# Fitting a nanobody to a DUF4238 protein

How does a binder cover a surface where oily and charged side chains lie close together? Burying hydrocarbon is generally favorable, but taking water away from a charge is costly unless a partner replaces it. This site on a DUF4238 domain-containing protein from *Bradyrhizobium niftali* poses both problems.

Target: MWLDNVGSATWLAKMLMEMRWAILISEEPVFITTDNPVITVHPSLEFKGIKNPETSLMFPISPTRLLHIDNRMTEPDGQYYPLKTNPGAMNGLLWRYAINAMYSSRHPDYVCDEICADADAQGFTSTGAEGGTRQVKEL

Starting nanobody: DVQLQESGGGLVQAGGSLRLSCAASGSISSFFYVGWWRQAPGKEREFVARINFVGLTDLADSVKGRFTISIDSAENTLALQMNRLKPEDTAVYYCFAENRNEYWGQGTQVTVSS

Here is the predicted structure of the unmutated complex.
């Protein structure tokens, strides 16, 4: 799905600035990135609008930092949160939306094992590793 | 086919505390959202608290600072710790879980006497 409207880009930037920004932190370099690193996520696995209360954006900033943007208006902005969950769900979603390449600080087998452990149970991580081979590059 | 079962409701005096639990037949940490909604007599069901799949939480303004939501992965349960309860917190509390489908528990009654 393409969002190529100039008005949409300006409107999107304004909306993102009004949303809650959170940074997930990992002591281990577990977050992957891709050649399409900013993704939107909704439980339906469809885009339902940035203002939808269940829509999130995710943007891996580094192997230990991931920016999570959401509509939790009552939560503090700009806070750091330790990752308390397996990174497989997040990395699976990031990889799902990659175009040609995925980048990881860890060996690709570890990334794939984490994703497979979370696949199908969550319904939103089931496609990237199953659908084809993508290049894995060290950061 | 996910089954959700609430427990821990009951009668408590204002200012008291209760801890609700929700047991799931599937892995509770695998849902995009898990949380709690409540419905008081004569009112529409309202949001209380939720946790998303990366562990970030959201609470309704009316309970913020008094309620804490958490997941116990070892027990596979969702919990709601309710402190400094008020008569206005009296409601049926529903466990909620969501991925592509929505799942609701049967509800547990919480009654806060003045």
């Amino acid at each position: 799905m393409w969002l190529d409207n100039v008005g949409s880009a300006t409107w999107l930037a304004k909306m993102l600035m009004e949303m809650r920004w959170a940074i997930l932190i990992s002591e281990e370099p577990v977050f992957i990135t891709t050649d399409n690193p900013v993704i939107t996520v909704h439980p339906s696995l469809e885009f339902k609008g940035i203002k939808n209360p269940e829509t999130s954006l995710m943007f891996p900033i580094s192997p230990t930092r991931l920016l999570h943007i959401d509509n939790r208006m009552t939560e503090p902005d700009g806070q750091y949160y330790p990752l308390k969950t397996n990174p497989g769900a997040m990395n699976g979603l990031l990889w799902r939306y990659a175009i040609n390449a995925m980048y990881s600080s860890r060996h690709p087998d570890y990334v794939c094992d984490e994703i497979c452990a979370d696949a199908d149970a969550q319904g939103f991580t089931s496609t990237g590793a199953e659908g084809g081979t993508r290049q894995v590059k060290e950061l | 086919d996910v089954q959700l079962q609430e427990s821990g409701g009951g009668l408590v005096q204002a200012g008291g505390s209760l801890r609700l639990s929700c047991a799931a037949s599937g892995s509770i940490s695998s849902f995009f959202y898990v949380g709690w909604w409540r419905q008081a007599p004569g009112k529409e069901r309202e949001f209380v608290a939720r946790i998303n799949f990366v562990g970030l939480t959201d609470l309704a303004d009316s309970v913020k600072g008094r309620f804490t939501i958490s997941i116990d992965s070892a027990e596979n349960t969702l919990a709601l710790q309710m402190n400094r309860l008020k008569p206005e917190d009296t409601a049926v509390y529903y466990c909620f879980a969501e991925n592509r489908n929505e799942y609701w528990g049967q509800g547990t009654q919480v009654t806060v006497s003045s």

All structures and outcomes here are inferred from computational predictions, not measured. Each candidate makes one or two swaps in the incumbent, the best design so far. Swaps are always in the binder, and numbering runs sequentially along each chain rather than following an antibody scheme.

## 1. E98Y

Binder E98, in CDR3, rests on target P43, near the like charge of target E54. Predicted binding under E98Y is severely impaired, and the starting design stays. No reliable placement emerges. Tyrosine removes the charge, but may be too bulky here.

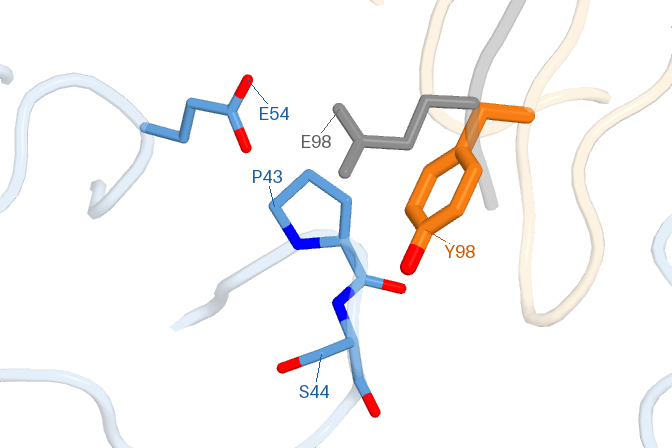
E98Y, with the old side chain gray, the new one orange, and target P43, S44 and E54 blue. Dashes in these pictures mark polar contacts in a single prediction; the discussion ignores those that don't recur across predictions.

## 2. L56H

Binder L56, in CDR2, nestles against target A22, L24, H68 and Y81. The L56H variant's computed affinity is far lower than the incumbent's. Its contacts are uncertain, but a polar imidazole probably suits this largely hydrophobic patch less than leucine does.

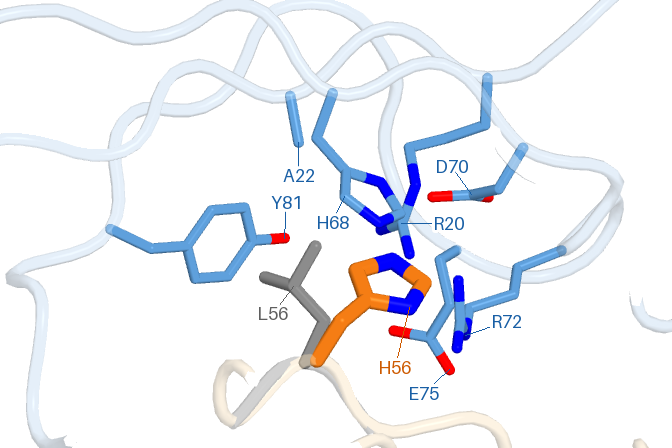
L56H overlaid on the incumbent's pose, near target A22, H68 and Y81.

## 3. S29Q

Binder S29, in CDR1, only grazes target Q122. Introduced here, S29Q is a roughly neutral change for predicted binding and is not kept. Glutamine brushes target K84, T85 and N86, while binder R50 loses its hydrogen bond to the target P53 backbone. Position 29 appears peripheral.

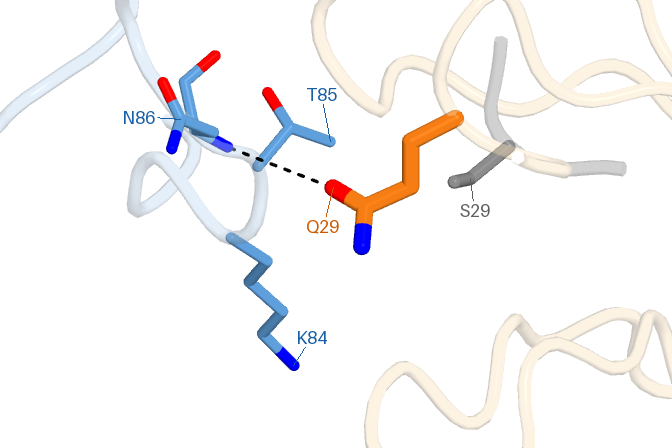
S29Q beside target K84, T85 and N86.

## 4. F32L and N52P

Binder F32, in CDR1, lies against target V41, H42, P43 and F124, and binder N52, in CDR2, hydrogen-bonds to target H68. With both swaps, the modelled hold on the target is much weaker. No dependable complex results. Leucine may fill the ring's space poorly, or proline may cost the hydrogen bond and distort the loop.

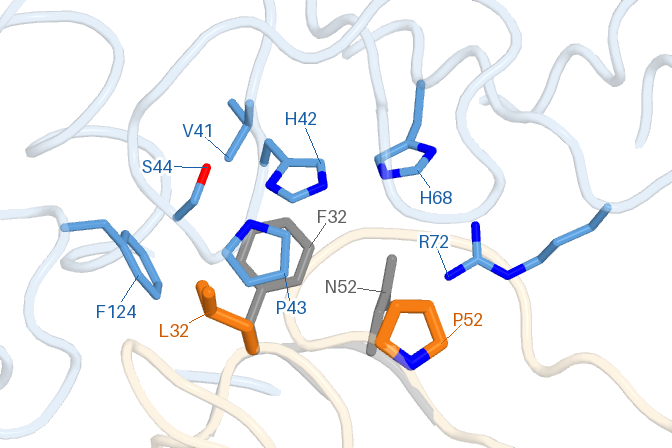
F32L and N52P overlaid on the incumbent's pose, with target P43, H68 and F124.

## 5. Y33L and N52L

Binder Y33, in CDR1, touches target P43 and E54 and hydrogen-bonds to the latter's backbone. Binder N52 bonds to target H68. With leucine at both positions, the candidate falls far behind the incumbent in predicted binding. Its placement is unresolved. Neither new side chain can hydrogen-bond, so either loss could matter.

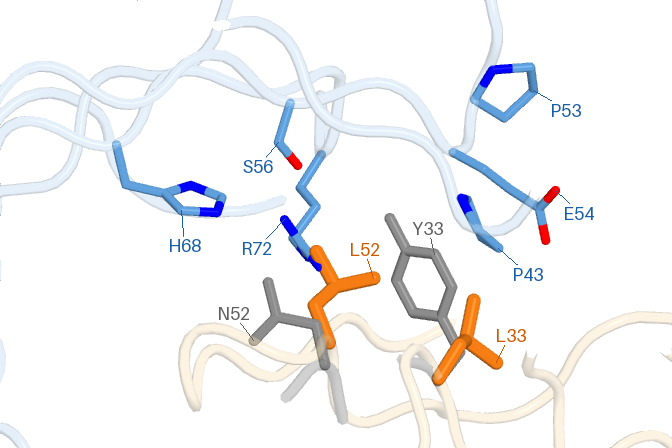
Y33L and N52L overlaid on the incumbent's pose, with target P43, E54 and H68.

## 6. T57H

Binder T57, in CDR2, skims target R20, R72 and E75. The computed effect of T57H on binding is about neutral, and threonine stays. Histidine still skims target R20 and E75, suggesting that neither side chain contributes much.

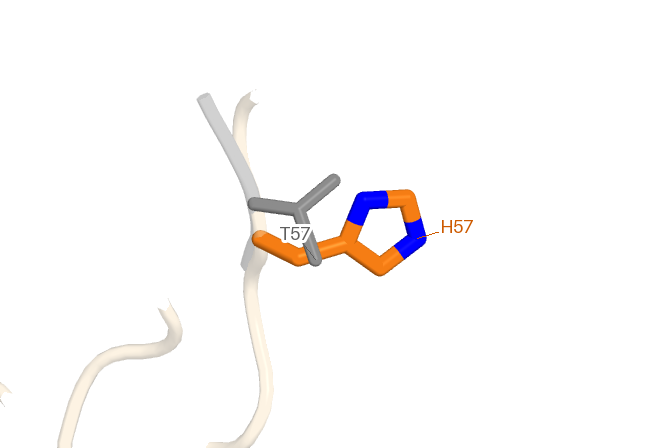
T57H, with no target residue close enough to draw.

## 7. Y33E

Binder Y33, which leans on target P43 and E54, now changes alone. Predicted binding under Y33E is improved, making this the incumbent.

Glutamate forms a salt bridge with target R72, which plausibly outweighs its closeness to the negative target E54. Other contacts shift too. Binder S30 gains a backbone hydrogen bond with target F124, for example, and binder R50 trades its bond to target P53 for packing against target R72.

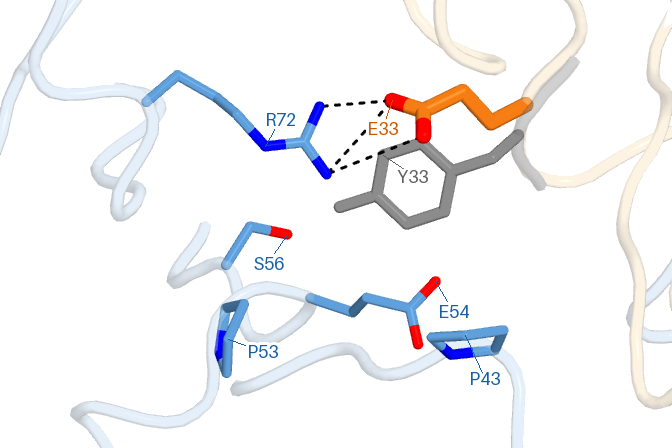
Y33E among target P43, E54 and R72.

## 8. D58R and R100Y

Binder D58, in CDR2, salt-bridges to target R72, close to target E75. Binder R100, in CDR3, contacts target S44, T127 and the F124 backbone. The double variant's expected affinity is far lower than the incumbent's, with no trustworthy geometry. Arginine at 58 might repel target R72, although the tyrosine could also be responsible.

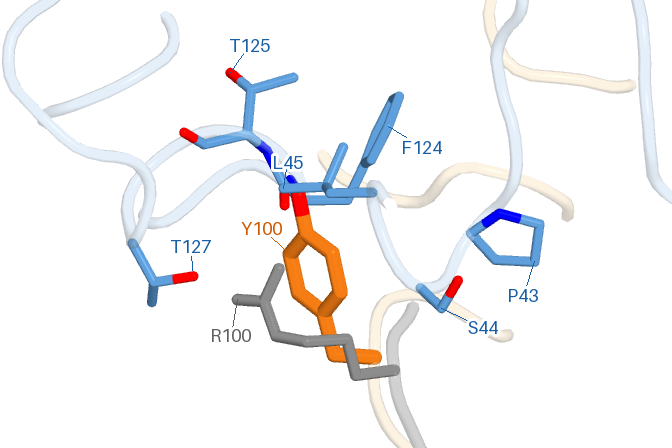
R100Y overlaid on the incumbent's pose, near target S44, F124 and T127.

## 9. S27R and D58E

Binder S27, in CDR1, just reaches target A121, while binder D58 sits against target R72 and E75. Together, S27R and D58E are a predicted improvement for binding, and both carry forward.

The arginine now rests on target A121. The glutamate keeps the salt bridge to target R72, and its extra methylene may let its charge avoid that of target E75. Either swap could supply the gain.

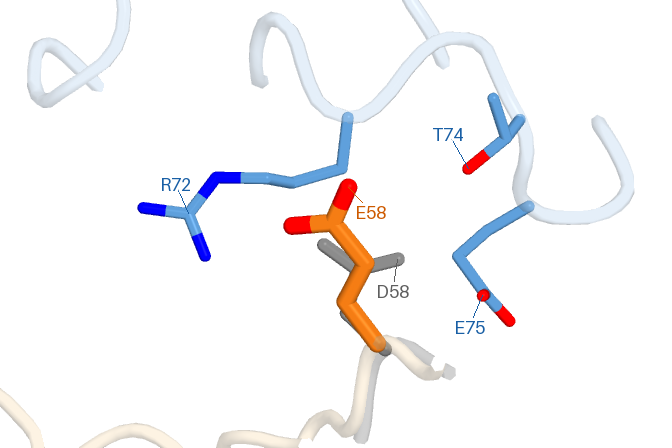
D58E with target R72, T74 and E75.

## 10. F32N and L56M

Binder F32 now touches target V41, P43, E54 and F124, and binder L56 still meets target A22, L24, H68 and Y81. In this variant, the computed grip is much weaker. Its contacts cannot be assigned. Small, polar asparagine probably replaces the ring poorly, and methionine may miss leucine's branched fit.

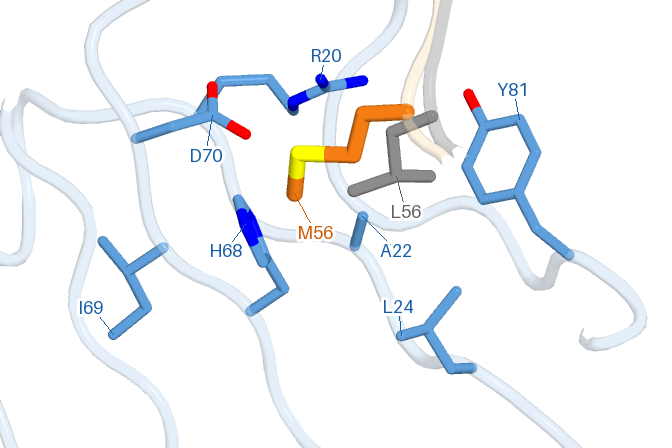
L56M overlaid on the incumbent's pose, near target A22, L24, H68 and Y81.

## 11. R50W and E98M

Both binder residues face like charges: R50, in CDR2, lies against target R72, and E98 is near target E54. Carrying both swaps, the candidate greatly underperforms the incumbent in modelled binding. It settles into no clear position. Removing apparent repulsions is not enough, perhaps because tryptophan is hard to accommodate, though neither swap is tested alone.

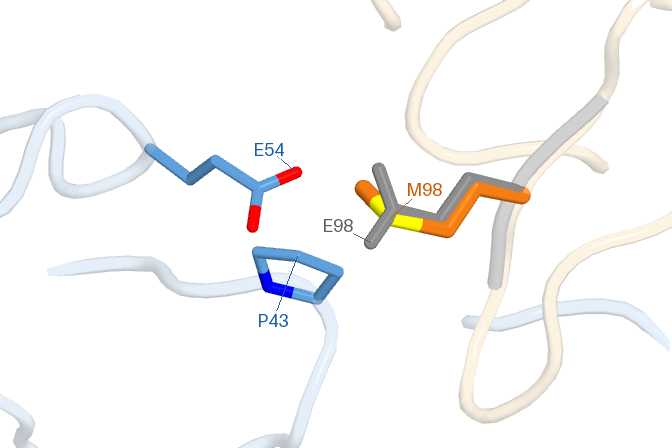
E98M overlaid on the incumbent's pose, beside target P43 and E54.

## 12. E98H and N101R

Binder E98 still sits by target P43 and E54, while its CDR3 neighbor N101 has no consistent partner. The predicted effect of the pair on binding is favorable, and both join the incumbent.

Histidine touches both target residues and hydrogen-bonds to E54, plausibly turning a repulsion into an attraction. Nearby, binder F32 exchanges target V41 for L45, and binder R50 regains its bond to target P53. Binder R101 makes no lasting contact, but an indirect contribution cannot be excluded.

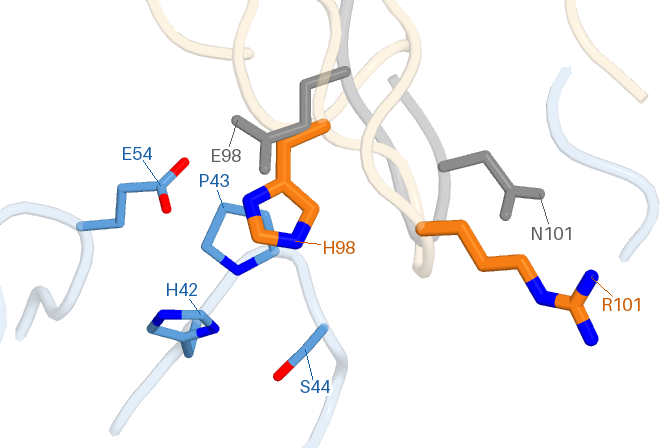
E98H and N101R with target H42, P43, S44 and E54.

## 13. L56K and N99G

Binder L56 now contacts target L24, H68 and Y81, and binder N99, in CDR3, lightly brushes target P43 and Q122. Computed binding under these swaps is severely impaired, leaving the placement uncertain. Burying lysine's charge would probably be costly, and glycine may loosen CDR3.

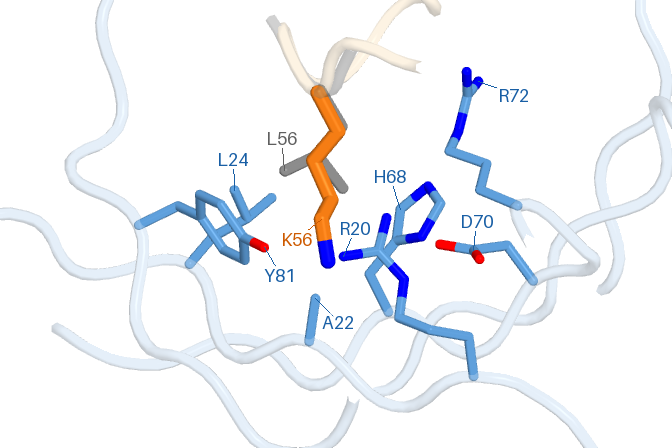
L56K overlaid on the incumbent's pose, near target L24, H68 and Y81.

## 14. V54M and R100S

Binder V54, in CDR2, presses against target L24 and M90. Binder R100 lies along target L45 and F124, sharing a backbone hydrogen bond with target P43. The variant's predicted affinity is far lower than the incumbent's. No convincing arrangement appears. Methionine may crowd valine's niche, or serine may be too short to replace arginine's packing.

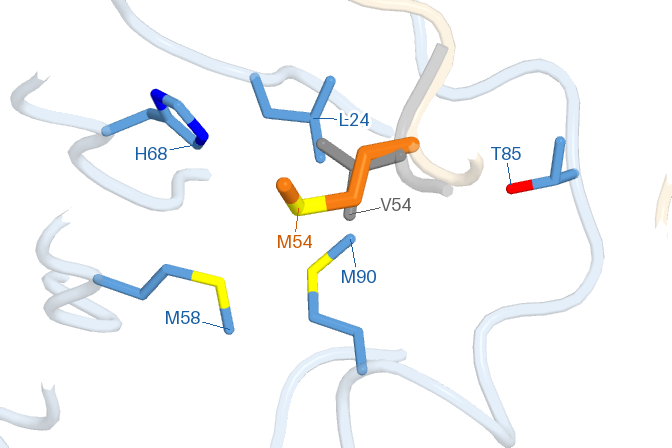
V54M among target L24, M58 and M90.

## 15. G55P

Binder G55, in CDR2, makes only glancing contact with target T85. Introduced here, G55P is a major setback for expected binding, and the complex is poorly defined. Glycine permits backbone angles that proline forbids, so the swap may misalign the hydrophobic residues on either side.

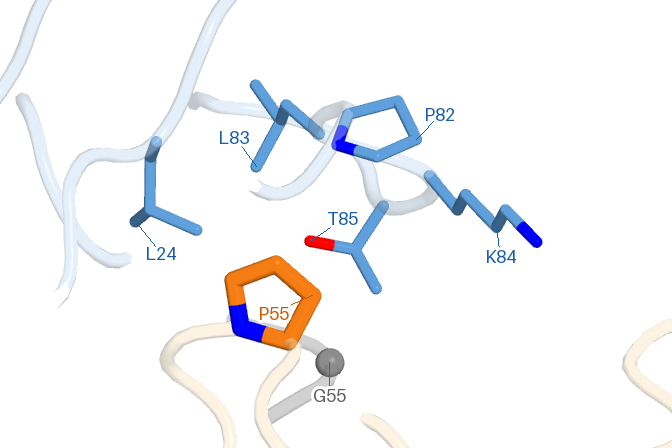
G55P overlaid on the incumbent's pose, near target L24, L83 and T85.

## 16. E33M and L56P

Binder E33 pairs with target R72, and binder L56 fits against target L24, H68 and Y81. In the double variant, the predicted hold is much weaker, with no reliable contacts to inspect. Methionine cannot form the salt bridge, and proline may spoil both packing and loop shape.

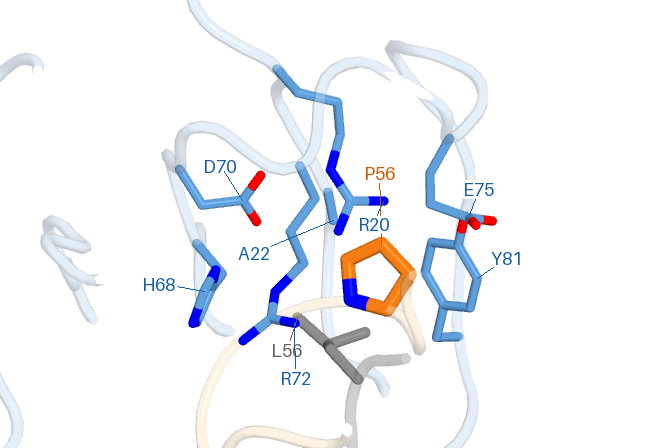
L56P overlaid on the incumbent's pose, near target A22, H68 and Y81.

## 17. E33Y and H98K

Binder E33 salt-bridges to target R72, and binder H98 hydrogen-bonds to target E54. Carrying E33Y and H98K, the candidate falls far short of the incumbent in predicted binding.

Tyrosine hydrogen-bonds to target R72, and lysine salt-bridges to target E54. Elsewhere, some contacts are gained and others lost. These reasonable-looking interactions do not explain so large a drop.

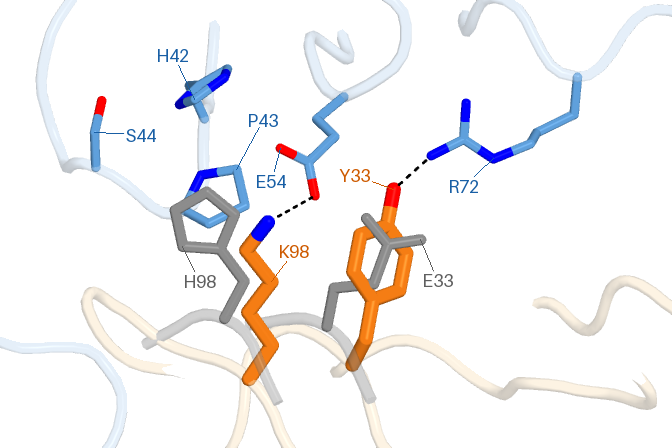
H98K and E33Y with target P43, E54 and R72.

## What the predictions favor

The best design is candidate 12, which carries S27R, Y33E, D58E, E98H and N101R. It is predicted to bind far better than the starting nanobody.

Final sequence: DVQLQESGGGLVQAGGSLRLSCAASGRISSFFEVGWWRQAPGKEREFVARINFVGLTELADSVKGRFTISIDSAENTLALQMNRLKPEDTAVYYCFAHNRREYWGQGTQVTVSS

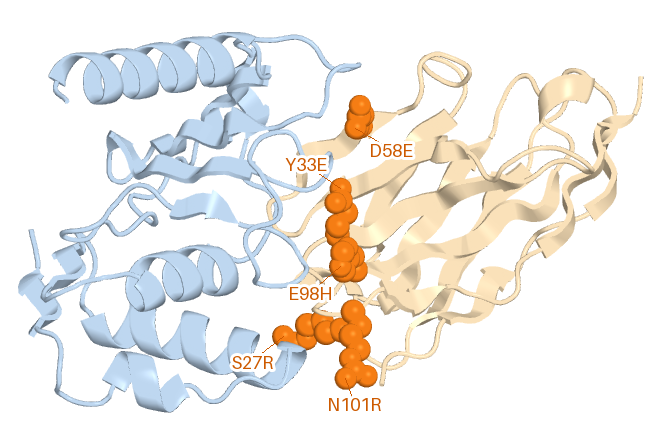
The final complex, with the target pale blue, the binder pale orange, and side chains that differ from the start as orange spheres.

The predictions favor a hydrophobic center. Binder F53, never varied, lies against target M58, A89, M90 and L93. Beside it, the branched binder residues V54 and L56 meet target L24, with glycine between them at 55. Binder F32 supplies another ring against target P43, L45 and F124.

Around that center, they favor partners for the target's charges. Glutamate at binder 33 pairs with target R72, the only gain traced to a single swap. Glutamate at 58, arginine at 27 and histidine at 98 also make plausible contacts, but each arrives with a second swap. Binder N52 hydrogen-bonds to target H68, binder K64 pairs with target E75, and binder R100 covers target L45 and F124.

They argue against histidine at binder 56, proline at 55 and tyrosine at 98. Paired swaps warn, less specifically, against other replacements at 56, shrinking 32, replacing N52 or R100, and reversing the charge at 58. Binder positions 29 and 57 tolerate the swaps tried, without predicted benefit.